# Side chains at the interface: a minibinder for a TusA-related sulfurtransferase

The target, a TusA-related sulfurtransferase from Alicyclobacillaceae: MDIAEQLVVHRSDAVLSIDAREAIRKGFHPRHEILQMVDEAPVGTLCEIHTPHRPGPLISAIQGMGLNVVTMEVEPGHWRLRAMKM

The starting binder, a helical miniprotein of 81 residues: SEEDARLVSNVVSEARNAESMSEEELESLARRAESLVERSRSRRLRRIARRVLIIVKFFLEEVRERRRREEGEGEEEEDFQ

In silico complex, binder last:
């Protein structure tokens, strides 16, 4: 089974939205797939990622790509990361 | 119009430096981009202005979050219970 298929992904003109909450709750670890999508996104894309818990390793990995990351706990069980593809 | 195209070009150029802008500069740029999204009769120009607005709002959020962390760190040390 392709782990990427467990992610809910929406692409609009300038936004890449990846909802990983259900995949992570099911026990999948989609970090590689998320990072690949962020890496492939065109410059100027706002990458928005949703997780059930604060994803420290994912934040660090995105920062390691040289991107600024803004995080927010939207509500219990819902964290939102934003990174601007540069 | 030619005026709108020029104005959109200006906000695009300024947005290239959004990462290093102050909160006040970002707020001003956001207002100008938002106005162009609302007023331009060109679908293409509105789309470009909207992309600028997305970029600027991201960096505005980043600057505001950094300020909150700096203020919260000082307050948290004094206000801890």
């Amino acid at each position: 089974m392709d782990i990427a298929e467990q992610l809910v992904v929406h692409r609009s003109d300038a936004v890449l939205s990846i909802d990983a909450r259900e995949a992570i709750r099911k026990g999948f670890h989609p970090r590689h797939e998320i990072l690949q999508m962020v890496d492939e996104a065109p410059v100027g894309t706002l990458c928005e990622i949703h997780t059930p818990h604060r994803p420290g390793p994912l934040i660090s990995a995105i920062q390691g790509m040289g991107l600024n990351v803004v995080t927010m706990e939207v509500e219990p069980g819902h964290w939102r990361l934003r990174a601007m593809k540069m | 119009s030619e005026e709108d195209a020029r104005l959109v070009s200006n906000v695009v150029s300024e947005a290239r430096n959004a990462e290093s802008m102050s909160e006040e500069e970002l707020e001003s740029l956001a207002r100008r981009a938002e106005s162009l999204v609302e007023r331009s009769r060109s679908r293409r120009l509105r789309r470009i202005a909207r992309r600028v607005l997305i970029i600027v709002k991201f960096f505005l959020e980043e600057v505001r979050e950094r300020r909150r962390r700096e203020e919260g760190e000082g307050e948290e040390e004094e206000d801890f219970q």

The site is a largely hydrophobic patch of the target's strands, including L46, V70, A83 and M84. Around it lie the target's strand residues T71, R80 and R82 and its loop residues D13, A14, N68 and M86. The binder lays its third helix across this surface, with a small contribution from its first.

All structures and outcomes here are computed predictions and have not been tested experimentally. Each candidate makes one mutation in the current lead, the best design so far, and is compared with it.

## Candidate 1: R51M

What effect does R51M have on binding to the target?

Prediction: Unfavourable; binding suffers. In the binder's third helix, R51 forms a salt bridge with target D13, hydrogen-bonds to its backbone and rests against target A14. Methionine is also long but lacks the charge and hydrogen-bond donors, which may be why the variant cannot be placed reliably. The starting design remains the lead.

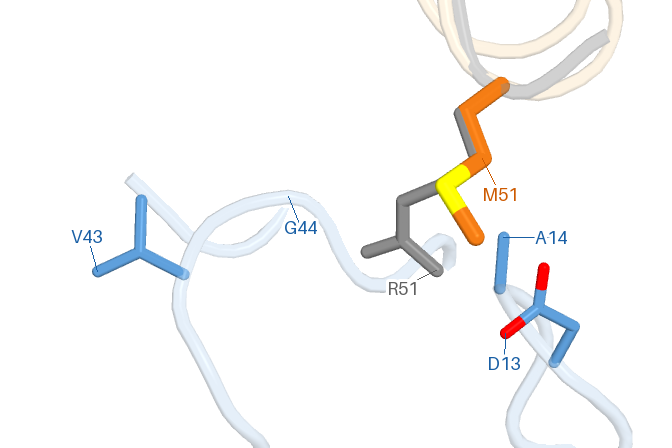
R51M laid onto the lead's pose, with the old side chain in gray, the new one in orange and target D13, A14, V43 and G44 in blue. The close-ups each come from a single predicted structure, whose polar contacts are dashed; the text follows the consensus of the predictions, so the two can differ.

## Candidate 2: E19Y

Does E19Y make the binder less effective at binding the target?

Prediction: Yes, less effective. E19 reaches from the binder's first helix to hydrogen-bond with target N68. With tyrosine the binding pose is uncertain; its bulky ring may be unable to present a polar group in the same place. E19 stays.

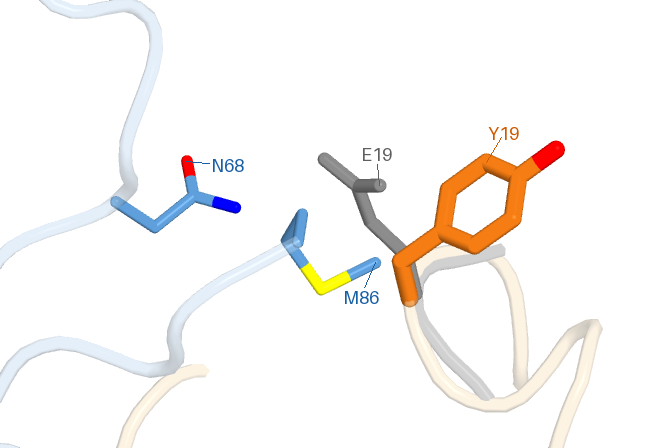
E19Y laid onto the lead's pose, near target N68 and M86.

## Candidate 3: I55M

Does the I55M variant enhance binding?

Prediction: Yes, it enhances binding. Both side chains lie against target M84 from the third helix, so the contact alone does not explain the gain. Unbranched, flexible methionine may fit that surface more comfortably. This candidate becomes the current lead.

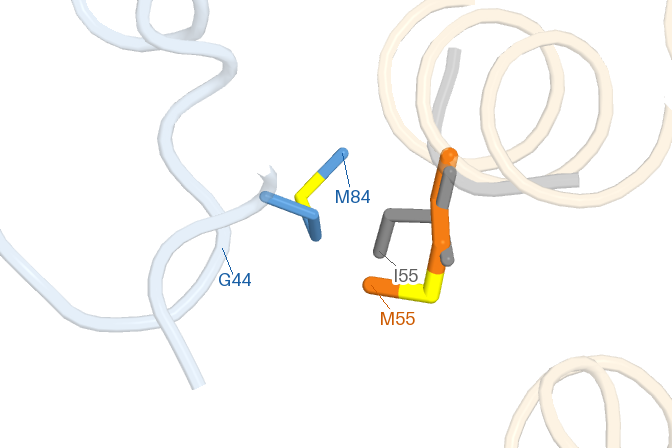
I55M beside target G44 and M84.

## Candidate 4: I54V

How does I54V, one position back along the helix, affect binding?

Prediction: Unfavourably; binding weakens. Binder I54 sits against target L46, while valine touches both L46 and A14. An extra neighbour need not mean a better fit, and the shorter side chain plausibly fills the space less well. The lead keeps I54.

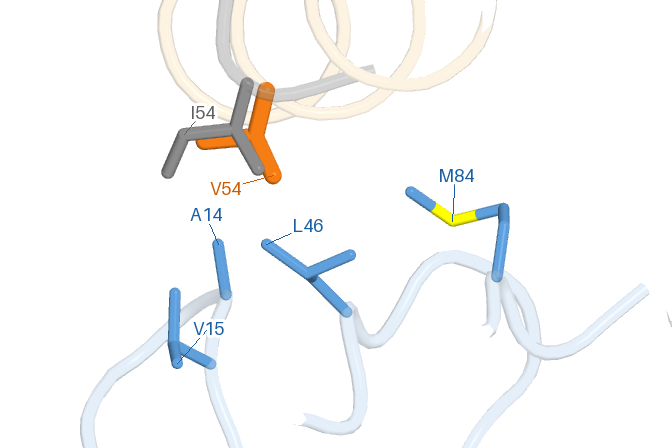
I54V among target A14, V15, L46 and M84.

## Candidate 5: E65P

Does E65P render the binder less effective?

Prediction: No; about equally effective. E65, farther along the third helix, only grazes target V70 and T71, and proline makes no lasting contact. The pose shifts: binder R51 gains a hydrogen bond to target T45, binder M55 reaches target M86, and binder E62 trades its contacts with target N68 for a salt bridge to target R82. These changes may roughly cancel, and the lead is unchanged.

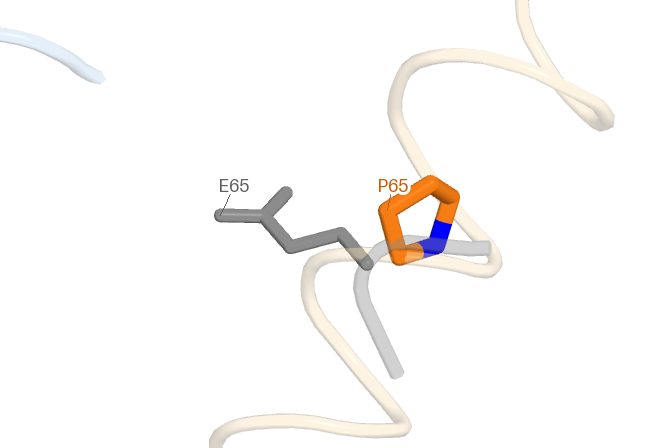
E65P with the earlier binder laid onto the new pose and no target residue close enough to draw.

## Candidate 6: E65Q

Does the E65Q variant strengthen binding?

Prediction: Yes, it strengthens binding. Glutamine settles against target V70 and hydrogen-bonds to the backbone of target T71, although a salt bridge in the lead between binder R47 and target D13 is lost. Unlike glutamate, the neutral amide can donate a hydrogen bond, which probably suits exposed strand backbone. The current lead now carries I55M and E65Q.

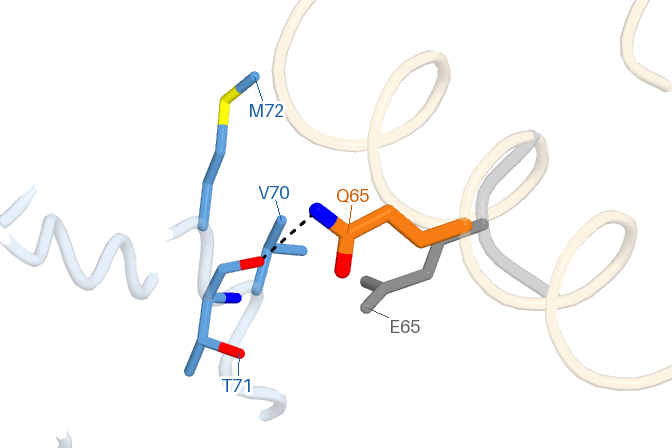
E65Q beside target V70, T71 and M72.

## Candidate 7: R51W

What does R51W do to binding?

Prediction: Binding suffers greatly. No dependable pose emerges once binder R51 is replaced. Tryptophan is large, but its rigid, neutral ring cannot reproduce the salt bridge to target D13 and may crowd that loop. The mutation is dropped.

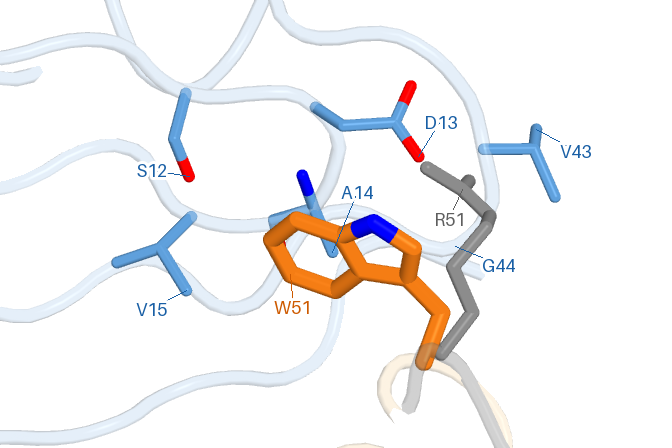
R51W laid onto the lead's pose, near target residues including D13, A14 and V15.

## Candidate 8: F58D

Is the binder less effective with F58D?

Prediction: Yes, far less effective. F58, on the third helix, occupies the centre of the site among target L46, N68, V70, R82, A83 and M84. Aspartate would put a small charged group in largely nonpolar surroundings, a likely reason the variant finds no convincing pose. F58 stays.

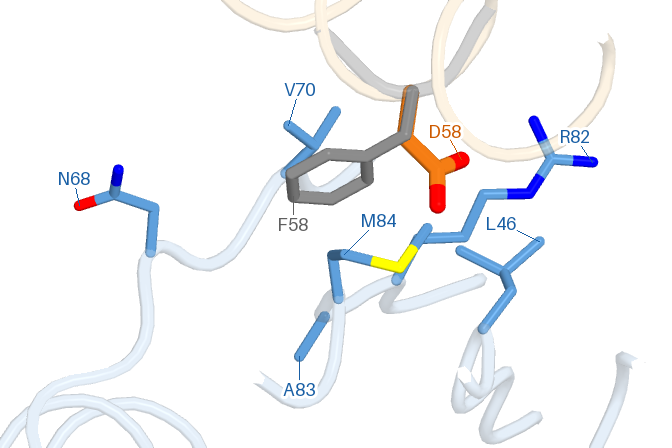
F58D laid onto the lead's pose, among target L46, N68, V70, R82, A83 and M84.

## Candidate 9: F58T

Does F58T, with an uncharged side chain, enhance binding?

Prediction: No, it reduces binding sharply. The binder's placement becomes unreliable. Threonine is probably too short to span target L46, V70 and M84 as the ring does, so avoiding a charge is not enough. The lead stands.

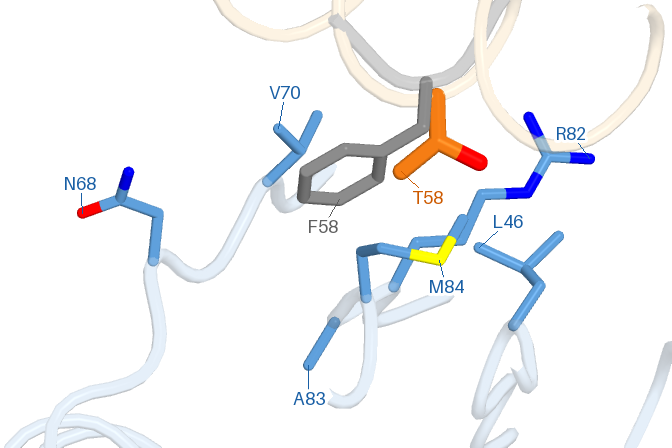
F58T laid onto the lead's pose, with target residues including L46, V70 and M84.

## Candidate 10: F58V

How does the nonpolar mutation F58V affect binding?

Prediction: Very unfavourably. Valine shares phenylalanine's hydrophobic character, yet yields no trustworthy pose. The space between target L46, V70 and M84 seems to need size and shape as well. The lead keeps F58.

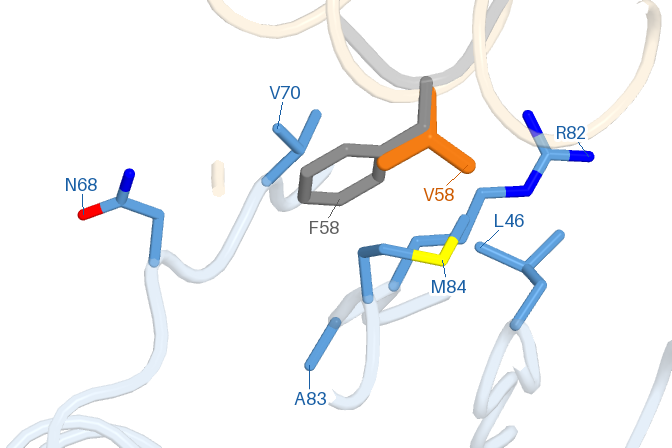
F58V laid onto the lead's pose, facing target residues including L46, V70 and M84.

## Candidate 11: R39K

Does R39K leave the binder less effective?

Prediction: No; about equally effective. Position 39 is on the binder's second helix, where neither arginine nor lysine holds a contact with the target. Keeping the charge away from the interface presumably disturbs little. The mutation is not carried forward.

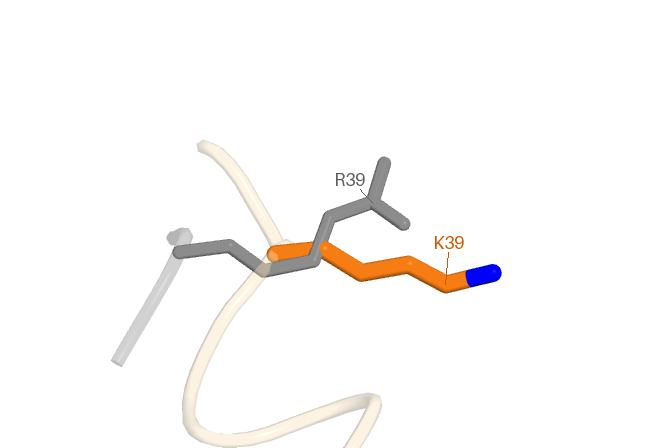
R39K, with no target residue close enough to draw.

## Candidate 12: F58N

Does the F58N variant improve binding?

Prediction: No, it greatly reduces binding. An amide could in principle pair with target N68, which the binder's ring touches, but no clear pose results. Asparagine probably leaves the hydrophobic part of the site poorly covered. The lead is unchanged.

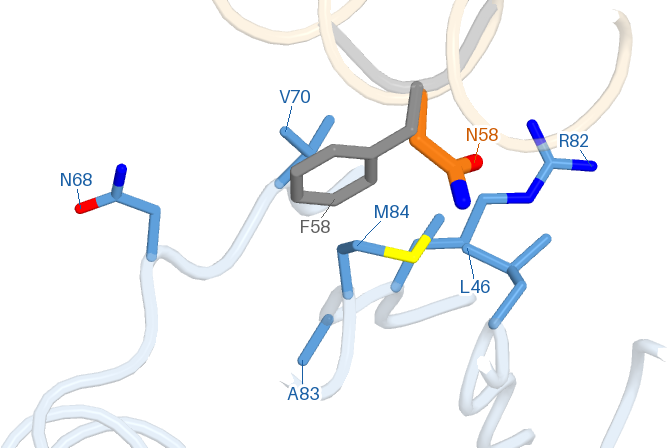
F58N laid onto the lead's pose, near target residues including N68, V70 and R82.

## Candidate 13: R51I

What is the effect of R51I on binding?

Prediction: Strongly unfavourable. Isoleucine might replace arginine's nonpolar contact with target A14, but offers nothing to the carboxylate or backbone of target D13. That loss plausibly explains why the binder cannot be positioned with confidence. R51 stays.

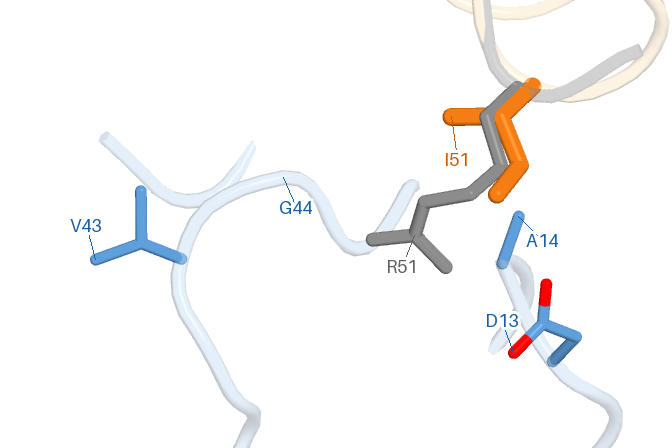
R51I laid onto the lead's pose, near target D13, A14, V43 and G44.

## Candidate 14: Q65Y

Does Q65Y make the binder less effective?

Prediction: Yes, far less effective. Tyrosine still lies against target V70 and hydrogen-bonds to target T71, but glutamine's bond to the backbone is gone, and binder F58 loses touch with target N68. The larger ring may disturb how the helix sits, though these modest changes do not fully explain so large a drop. The lead keeps Q65.

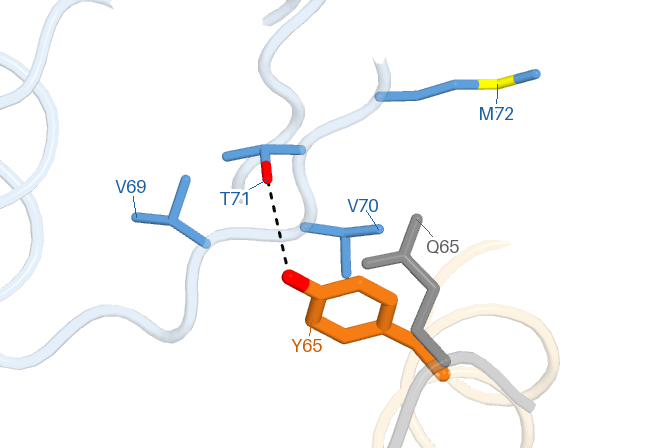
Q65Y beside target V69, V70, T71 and M72.

## Candidate 15: F58I

Does the F58I variant enhance binding?

Prediction: No, binding is much reduced. Isoleucine brings more hydrophobic bulk than valine, yet the pose is again doubtful. A branched chain apparently cannot match the flat ring's reach from target L46 to N68 and R82. F58 is retained.

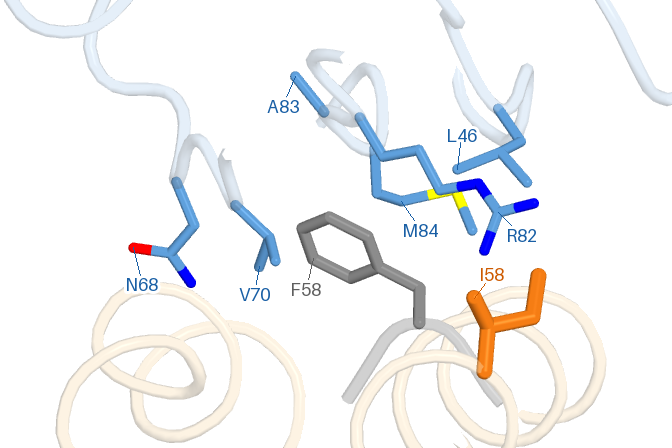
F58I among target L46, N68, V70, R82, A83 and M84.

## Candidate 16: F59R

How does binding respond to F59R?

Prediction: It suffers badly. In the current lead, F59 on the third helix leans against target M86. Arginine replaces a favourable aromatic–methionine pairing with a charge, which may be why no reliable pose appears. The lead keeps F59.

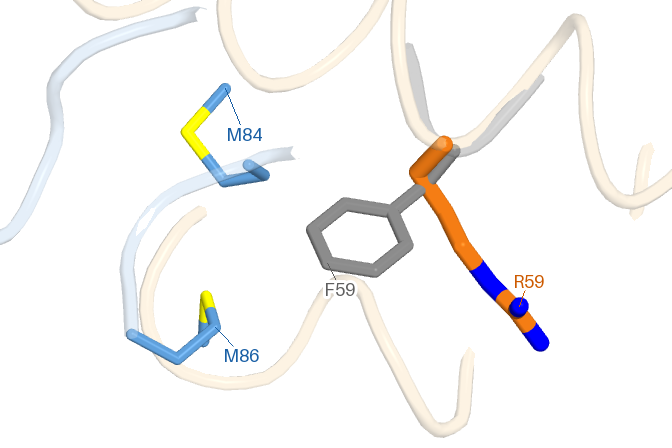
F59R laid onto the lead's pose, beside target M84 and M86.

## Candidate 17: F58A

Does F58A render the binder less effective?

Prediction: Yes, much less effective. Alanine favours helices and adds neither bulk nor charge, but the variant has no settled pose. This points to the missing ring itself, and its contacts around target L46, V70 and M84, as the cause. The lead stands.

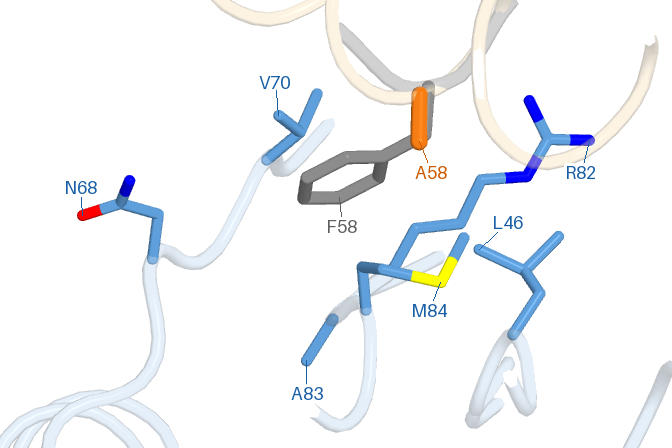
F58A laid onto the lead's pose, with target residues including L46, V70 and M84.

## Candidate 18: R51E

Does the charge reversal R51E strengthen binding?

Prediction: No, it weakens binding severely. Where arginine pairs with target D13, glutamate would be expected to repel it, and it cannot donate a hydrogen bond to the backbone. The pose is uncertain, and R51 stays.

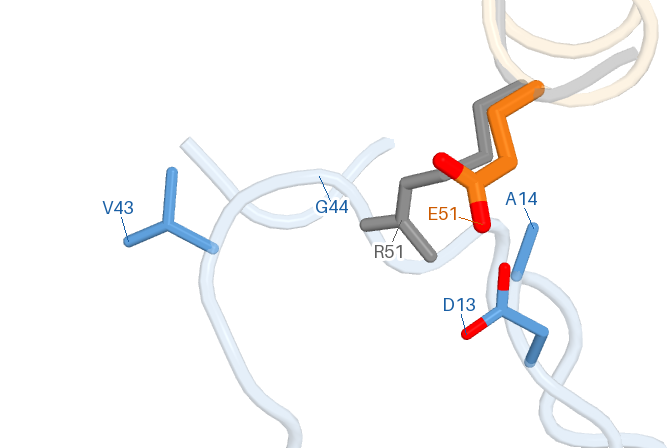
R51E laid onto the lead's pose, near target D13, A14, V43 and G44.

## Candidate 19: E62A

What effect does E62A have on binding?

Prediction: Favourable; binding improves. E62, on the third helix, hydrogen-bonds to target N68 and lies against both N68 and V70. Alanine merely brushes V70, while binder R47 regains its salt bridge with target D13. The contacts do not settle the reason; alanine may steady the helix or avoid the cost of partly burying a charge. This candidate becomes the current lead.

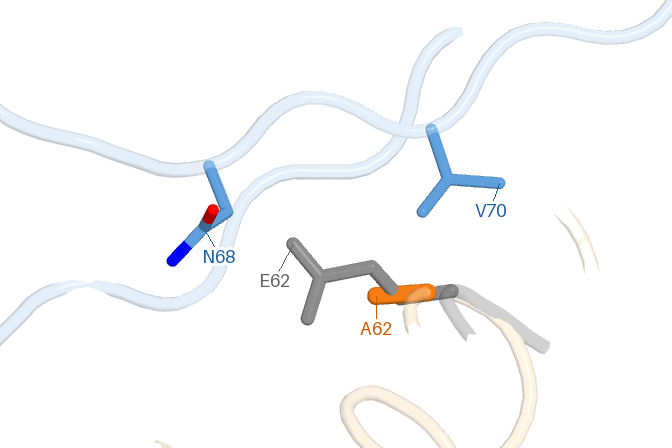
E62A beside target N68 and V70.

## The resulting design: I55M, E62A and E65Q

Candidate 19 is the best overall. It combines I55M, E62A and E65Q, has a confidently modelled interface, and is predicted to bind far better than the starting design.

Its sequence: SEEDARLVSNVVSEARNAESMSEEELESLARRAESLVERSRSRRLRRIARRVLIMVKFFLEAVRQRRRREEGEGEEEEDFQ

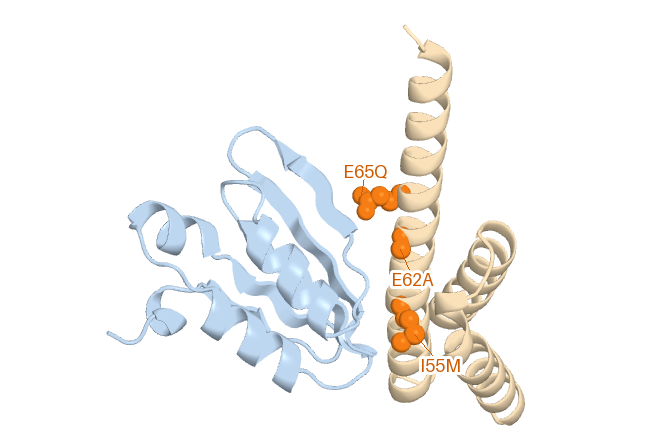
The whole final complex, with the target in pale blue, the binder in pale orange and the side chains that differ from the start as orange spheres.

## What does this target want from a binder?

The predictions favour a helix anchored by phenylalanine at binder position 58, in the middle of the hydrophobic patch, and arginine at 51, engaging both the charge and the backbone of target D13. Every replacement tried at either position is predicted to weaken binding, although no other aromatic residue is tested at 58.

Around these anchors, they favour well-fitted nonpolar side chains: isoleucine at 54 against target L46, methionine at 55 against target M84, and phenylalanine at 59 against target M84 and M86. At the rim, they prefer glutamate at 19 for target N68, glutamine at 65 for the backbone of target T71, and alanine over glutamate at 62. Binder R47 forms a salt bridge with target D13, as binder E61 does with target R80 and R82, but neither is varied, so their contribution is unknown.

The predictions argue against shrinking the ring at 58, removing or reversing the charge at 51, shortening 54, and placing arginine at 59 or tyrosine at 19 or 65. They also caution against judging a side chain by its contacts alone: valine at 54 gains a neighbour and fares worse, while alanine at 62 gives up a hydrogen bond and fares better.